# Redesigning a minibinder for nucleoid-associated protein llmg_0128

The target is nucleoid-associated protein llmg_0128 from Lactococcus lactis subsp. cremoris.

Target sequence: MMNMQSMMKQAQKLQKQMQVSQEEIANTTFVGKSAQDLVTVEFSGDRTLKSLNINPDVIDPEDPETLQDMVTDAVNDALSQIEKVTEQKLGKFTKGLPF

Starting binder: SPVKILYRLLSKLVELLRALERYAEENPDLDEEDRALVEKIRRILLSLIPVVMKAIARAEAAARAAPRRRYSPRTRRSLARIARRIARRGRRRR

Co-folded model of the target and the binder:
Amino acid sequence: MMNMQSMMKQAQKLQKQMQVSQEEIANTTFVGKSAQDLVTVEFSGDRTLKSLNINPDVIDPEDPETLQDMVTDAVNDALSQIEKVTEQKLGKFTKGLPF
Amino acid sequence: SPVKILYRLLSKLVELLRALERYAEENPDLDEEDRALVEKIRRILLSLIPVVMKAIARAEAAARAAPRRRYSPRTRRSLARIARRIARRGRRRR
Repeated sequence: MMNMQSMMKQAQKLQKQMQVSQEEIANTTFVGKSAQDLVTVEFSGDRTLKSLNINPDVIDPEDPETLQDMVTDAVNDALSQIEKVTEQKLGKFTKGLPF
Repeated sequence: SPVKILYRLLSKLVELLRALERYAEENPDLDEEDRALVEKIRRILLSLIPVVMKAIARAEAAARAAPRRRYSPRTRRSLARIARRIARRGRRRR
């Protein structure tokens, strides 16, 4: 016989915990960095870019590709951190299920 | 792998939904309170599946776009020039 009241409590708890985790991630700032910290970015966990800092030494009209690489690297670094934390927070709910 | 863990969570949510469907099919005489409880649990689980699927999609996209540890030879040469310039400024006195 299935214990439906216990299942309901567990489902509600999981729903609340996932909502809290998503809010925590969204309110966290993630710092992404390029080589030599020449470009740094700050993202919130909801993937909003909050700030971009570019060291003037990487600004060269004759070499825009280096700046492009640095910005791409810094952005992807921040996004990767967001997904890593998301996986960690959501992944623990796999163990919390009764099945 | 962290993506594997998210797929496992998704699989467990789907398993539970299927278990609820089987329970309802095997018990057609459930009273209205029990039937409403089954439906409530089903709705909660259905609301969680899109959240996990979105997390999976984003994690897979981030893995494809992961920061490069190596830059092109051109970029590495540019970085070497920049590093030398910074070091020269740090050594300049008076």

All structures and outcomes here come from computer predictions rather than measurements.

## 1. What happens when binder Ala19 changes to Ile and Tyr71 to Val?

The variant badly underperforms the starting design in silico, so the start remains the reference. No reliable complex is predicted. Ala19, in helix 1, only grazes target Met2, whereas loop residue Tyr71 packs against and hydrogen-bonds to target Ala35 and Asp73. Losing that ring may be costly, though either replacement could be responsible.

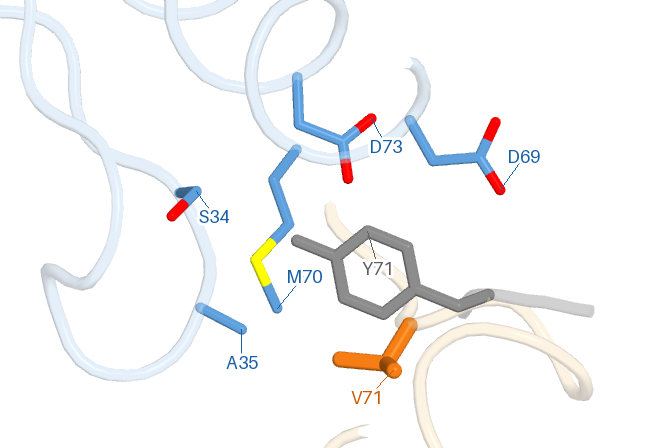
Tyr71 to Val near target Ala35, Met70 and Asp73, with the old side chain gray, the new one orange and target residues blue. The close-ups each come from a single predicted structure, whose polar contacts are dashed; the description keeps to bonds found in a majority of the models.

## 2. How do Arg8 to Lys and Ser72 to Leu fare?

They are computed to be very unfavorable, and the binder cannot be placed reliably. Arg8 in helix 1 rests on target Thr94, and lysine preserves its charge. Ser72, in a loop, has no steady partner. These contacts do not explain such a large drop.

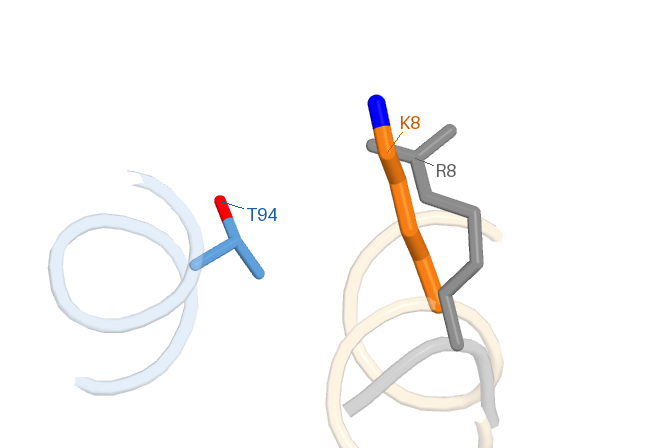
Arg8 to Lys beside target Thr94.

## 3. What does Pro67 to Ala do?

It gives a better predicted binder, which becomes the reference. Pro67, in helix 2, lies against target Asn76 and Asp77. Alanine makes no lasting contact, but binder Thr75 gains packing on target Asp69. Removing the rigid proline may let the neighboring loop and helix 3 settle better.

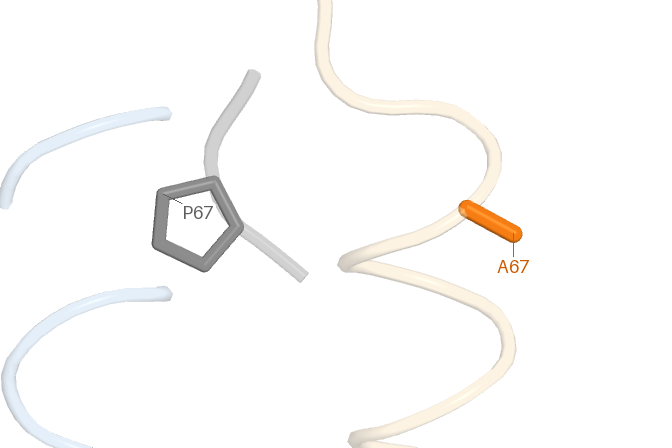
Pro67 to Ala, with the old binder laid onto the new pose and no target residue close enough to draw.

## 4. What follows from Leu16 to Asp?

The modelled interaction gets much weaker, with no dependable binding arrangement. Leu16 in helix 1 sits against the hydrophobic end of the target, including Phe99. A charged aspartate would probably shed water there without finding a compensating partner.

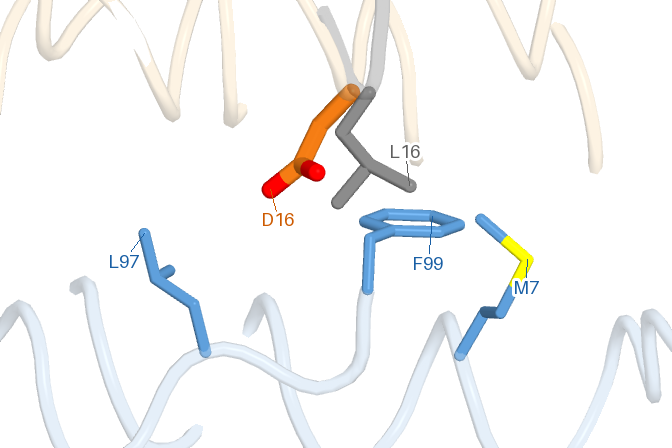
Leu16 to Asp near target Met7, Leu97 and Phe99.

## 5. What about Val3 to Gln, Ile44 to Phe, Ala55 to Thr and Ile82 to Arg?

The combination is far inferior by the score, and its placement is uncertain. Val3 and Ala55 make only marginal contact. Ile44 in helix 2 fits against target Met8, Ala11, Gln12 and Gln15, and Ile82 in helix 3 against target Leu38, Asp57 and Val58. Larger side chains could crowd either site.

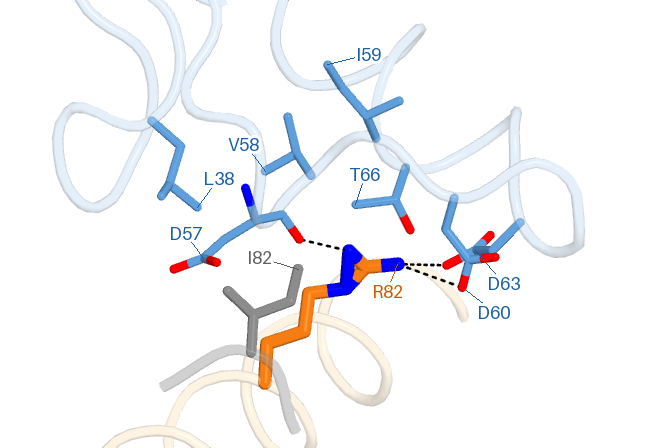
Ile82 to Arg near target Leu38, Asp57 and Val58.

## 6. How do Leu13 to Val, Ile41 to Glu, Arg69 to Asp and Leu79 to His perform?

They underperform heavily in silico, yielding no trustworthy complex. Leu13 only brushes the target, but the other replacements look chemically awkward. Glu41 brings charge to target Met4, Met7 and Met8, Asp69 turns a salt bridge with target Asp73 into likely repulsion, and His79 puts a polar ring by target Met70. Their effects cannot be separated.

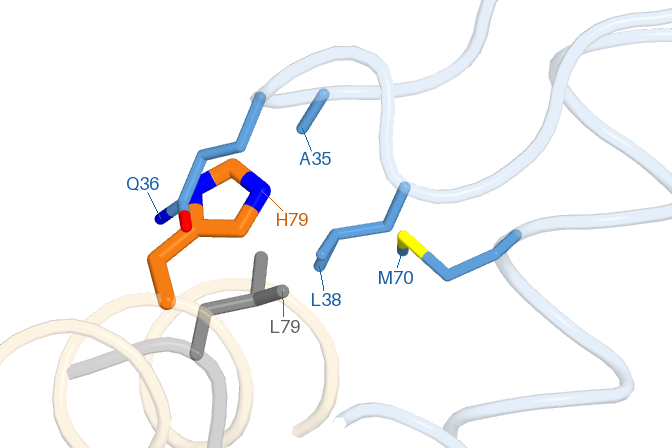
Leu79 to His near target Gln36 and Met70, with the variant laid onto the earlier design's pose.

## 7. What comes of Val3 to Ala and Leu37 to Asn?

The pair greatly outperforms the reference in silico and is carried forward. Near the binder's N-terminus, Ala3 makes a backbone hydrogen bond to target Glu87, which valine only grazes. In helix 2, Asn37 keeps leucine's packing on target Met4 and Met8 but gives up Gln5, while binder Asp34 now meets Met4. The binder may seat better at both sites, though neither replacement is tested alone.

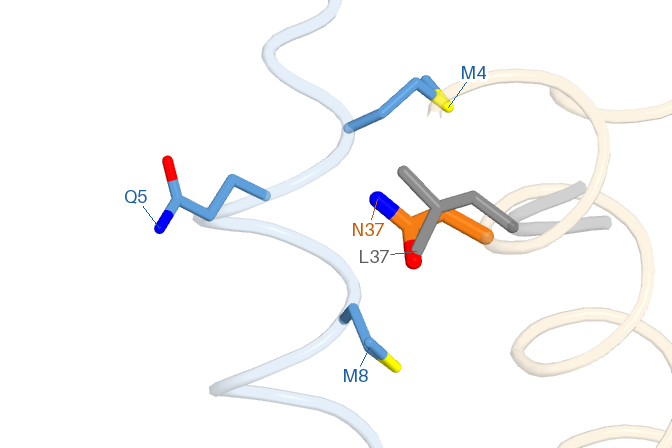
Leu37 to Asn beside target Met4, Gln5 and Met8.

## 8. What is the effect of Ala65 to Glu and Ile86 to Asn?

The result is a much poorer predicted binder. Both residues gain contact: Glu65 in helix 2 packs on target Asn76, and Asn86 in helix 3 hydrogen-bonds to target Asp57. However, binder Leu16, Asp34 and Ile82 lose target Pro98, Met4 and Val58, respectively. The new polar contacts apparently do not make up for the lost packing.

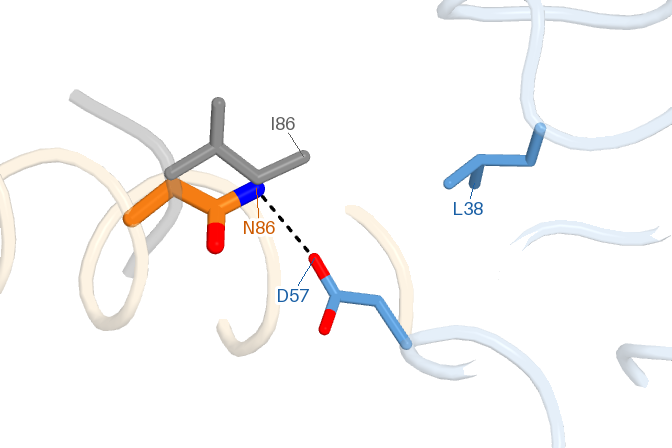
Ile86 to Asn near target Leu38 and Asp57.

## 9. Where do Ala55 to Met and Ile82 to Thr lead?

They score about level with the reference and are not kept. Met55 reaches from helix 2 to target Met18, Gln22, Thr86 and Leu90, filling space that alanine leaves open. Thr82 retains target Leu38 and Asp57 but loses Val58, and binder Leu9 leaves target Leu90 and Phe93. Gains and losses may cancel.

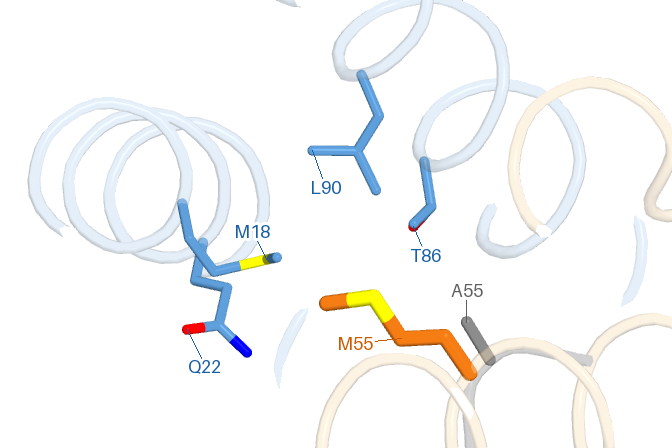
Ala55 to Met among target Met18, Gln22, Thr86 and Leu90.

## 10. What about Lys12 to Leu, Leu20 to Ala, Asn37 to Asp and Arg81 to Gln?

The set is computed to be strongly unfavorable, leaving the binder's position unresolved. In helix 1, Leu12 cannot make lysine's hydrogen bond to the backbone of target Phe99, and Ala20 offers less surface to target Met4. Asp37 adds charge beside target Met4 and Met8. Any of these could matter, while Arg81 has little contact to lose.

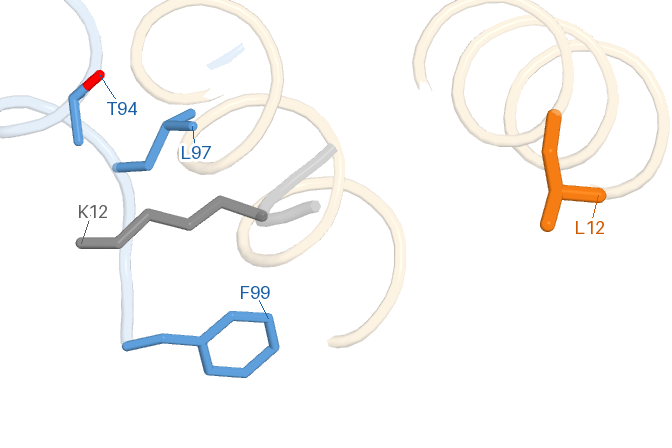
Lys12 to Leu near target Thr94, Leu97 and Phe99, with the variant laid onto the earlier design's pose.

## 11. How do Leu16 to Ile and Ala59 to Met compare with the reference?

The modelled interaction gets weaker. Ile16 keeps target Phe99 and trades Pro98 for Leu97, while binder Glu15 and Leu20 lose contacts. In helix 2, Met59 presses against target Glu83 and Glu87, where alanine only skims Glu83. A bulky nonpolar side chain may suit that acidic surface poorly.

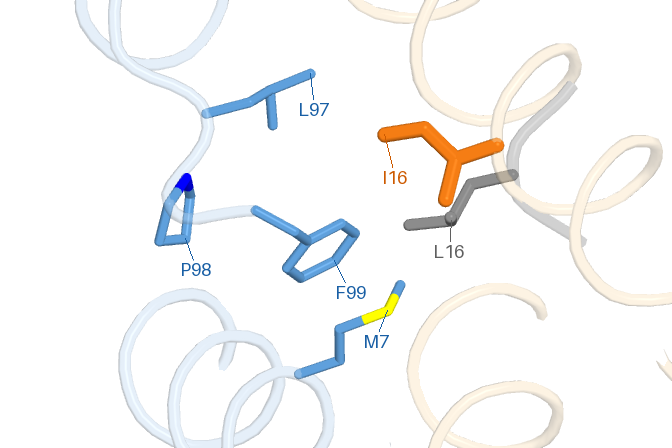
Leu16 to Ile near target Leu97, Pro98 and Phe99.

## 12. What happens with Leu16 to Ile, Arg58 to His, Ala83 to Asp and Arg89 to Val?

Predicted binding is essentially unchanged, and the reference stays. Ile16 makes the same trade as before, which casts suspicion on Met59 in trial 11. His58 in helix 2 swaps a like-charge encounter with target Arg47 for a hydrogen bond. In helix 3, Val89 loses the salt bridge to target Asp57, and position 83 remains peripheral.

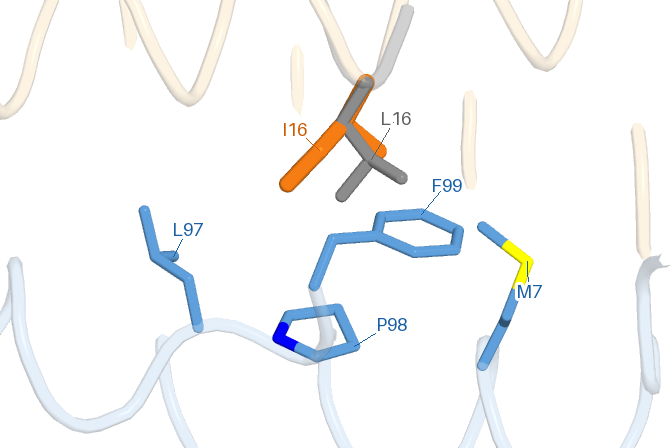
Leu16 to Ile beside target Met7, Leu97, Pro98 and Phe99.

## 13. How do Pro2 to Tyr and Thr75 to Lys fare?

This is a far poorer predicted binder, without a convincing docked position. Pro2 hardly reaches target Glu87, but Thr75 in helix 3 nestles against target Thr66 and hydrogen-bonds to Asp69. Lysine matches the local acidity yet may be too long, although the tyrosine could also be at fault.

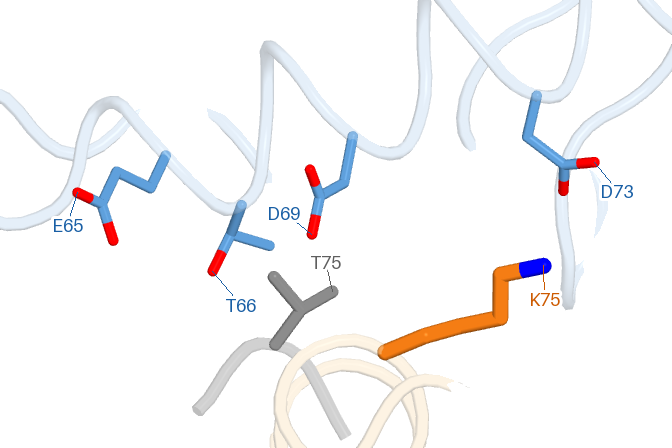
Thr75 to Lys near target Thr66 and Asp69, with the variant laid onto the earlier design's pose.

## 14. What does Arg58 to His do alone?

It ties with the reference in silico and is set aside. Histidine keeps the packing on target Arg47 and Glu83 without placing a full positive charge beside Arg47. That apparent repulsion seems to cost little, perhaps because Glu83 offsets it.

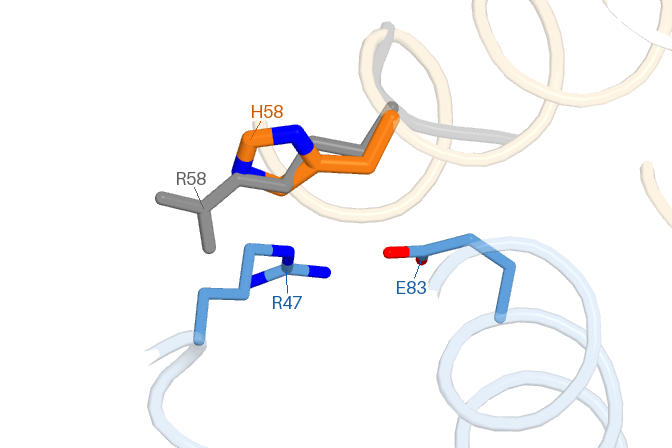
Arg58 to His beside target Arg47 and Glu83.

## 15. What does Ile5 to Glu do?

It is computed to be roughly neutral and is not adopted. In helix 1, Glu5 keeps isoleucine's packing on target Glu87 and Gly91 and adds a backbone hydrogen bond to Glu87. Binder Leu9 gains one to target Thr94. The position is probably exposed enough to accept charge.

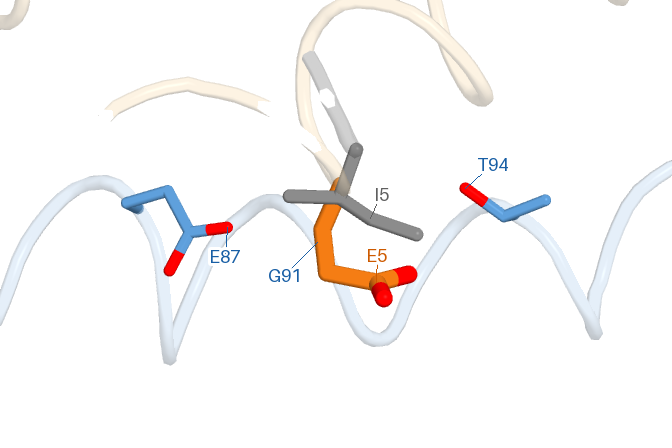
Ile5 to Glu near target Glu87, Gly91 and Thr94.

## 16. What about Arg58 to His with Arg89 to Val?

The score stays about the same, as does the reference. His58 packs as in trial 14, and Val89 gives up the salt bridge with target Asp57. Since histidine alone is neutral, this bridge near the binder's C-terminus appears dispensable.

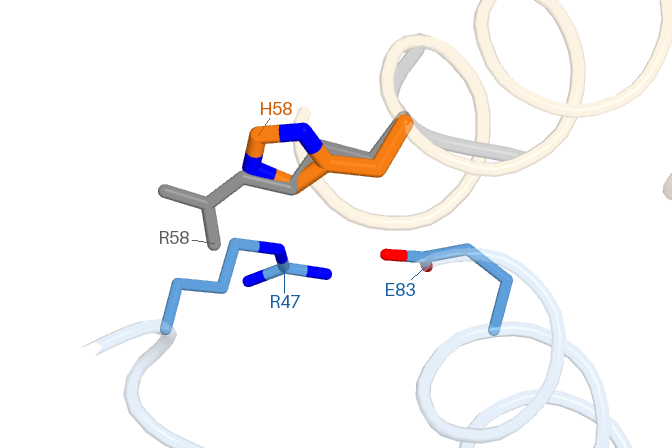
Arg58 to His near target Arg47 and Glu83.

## 17. How do Ile5 to Glu, Leu16 to Ile, Ala66 to Arg and Tyr71 to Phe perform?

The variant is superior by the score and becomes the reference. Glu5 and Ile16 behave much as before. Arg66 reaches from helix 2, where alanine has no steady partner, to form a salt bridge with target Asp73 and pack on Asn76, Asp77 and Ser80. Phe71 loses tyrosine's hydrogen bonds but keeps its packing on target Ala35, Asp69, Met70 and Asp73, suggesting that the ring matters more than the hydroxyl. No single replacement can take the credit.

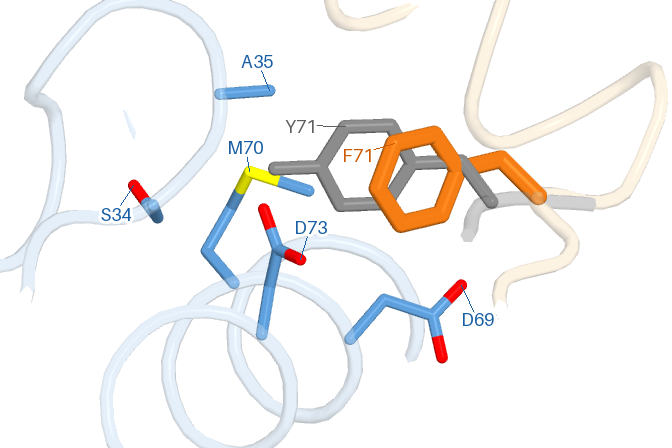
Tyr71 to Phe among target Ala35, Asp69, Met70 and Asp73.

## 18. What follows from Arg66 to Lys?

The modelled interaction holds about steady, and arginine is retained. Lysine loses the bridge to target Asp73 and only grazes Ser80, while binder Arg85 gains a bridge to target Asp57. Arginine's particular contacts therefore seem unlikely to explain the previous gain alone.

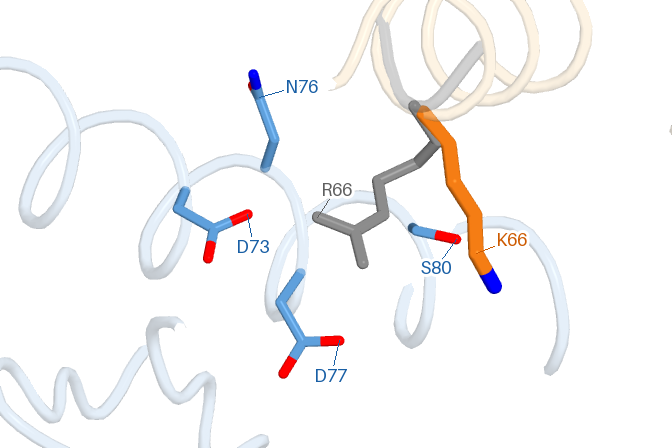
Arg66 to Lys near target Asp73, Asn76, Asp77 and Ser80.

## 19. What about Leu13 to Phe, Lys40 to Tyr, Arg58 to Trp and Leu79 to Asn?

They are far inferior by the score, and no credible complex emerges. Aromatic rings at binder positions 13, 40 and 58 may crowd target Leu97, Met8 and Arg47, respectively. Asn79 removes a nonpolar side chain from target Gln36 and Met70. The cause cannot be narrowed further.

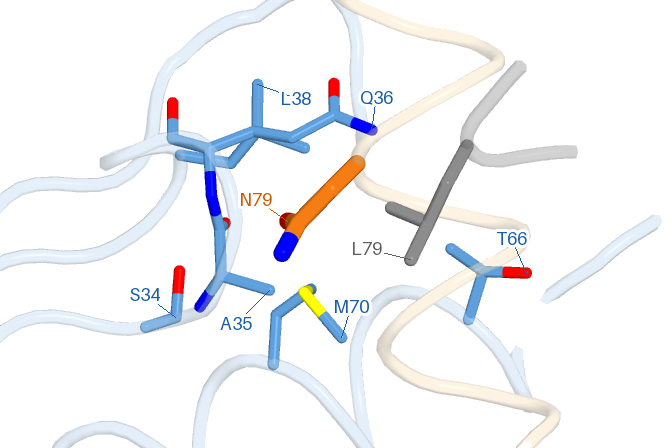
Leu79 to Asn near target Gln36 and Met70, with the variant laid onto the earlier design's pose.

## What does this target want from a binder?

The best design comes from trial 17 and is a far better predicted binder than the start. It carries Val3 to Ala, Ile5 to Glu, Leu16 to Ile, Leu37 to Asn, Ala66 to Arg, Pro67 to Ala and Tyr71 to Phe.

Final binder: SPAKELYRLLSKLVEILRALERYAEENPDLDEEDRANVEKIRRILLSLIPVVMKAIARAEAAARARARRRFSPRTRRSLARIARRIARRGRRRR

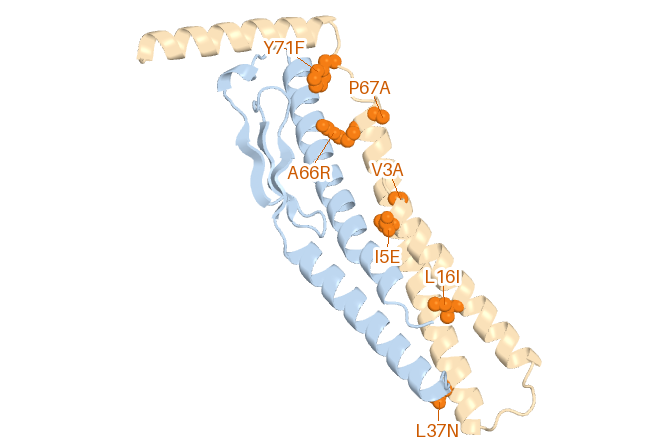
The final complex, with the target pale blue, the binder pale orange and side chains that differ from the start as orange spheres.

The predictions favor nonpolar side chains at binder positions 6, 9, 13 and 16 against target Leu90, Phe93, Leu97 and Phe99, and at 38, 41, 44 and 48 along the target's methionine-rich first helix. Near target Ala35, Leu38 and Met70, they favor an aromatic ring at binder position 71, with Leu79 and Ile82. Binder Arg69, Arg74, Thr75 and Ser78 supply charged and small polar partners for target Asp63, Asp69 and Asp73. Alanine is preferred to proline at binder position 67, and Ala3 with Asn37 gives the largest computed gain.

The clearest thing to avoid is aspartate at binder position 16. Combined replacements also caution against charging hydrophobic contacts, enlarging snug side chains or making Leu79 polar. Binder positions 5, 58, 66 and 89 allow some latitude, and an extra hydrogen bond or salt bridge does not by itself ensure stronger predicted binding.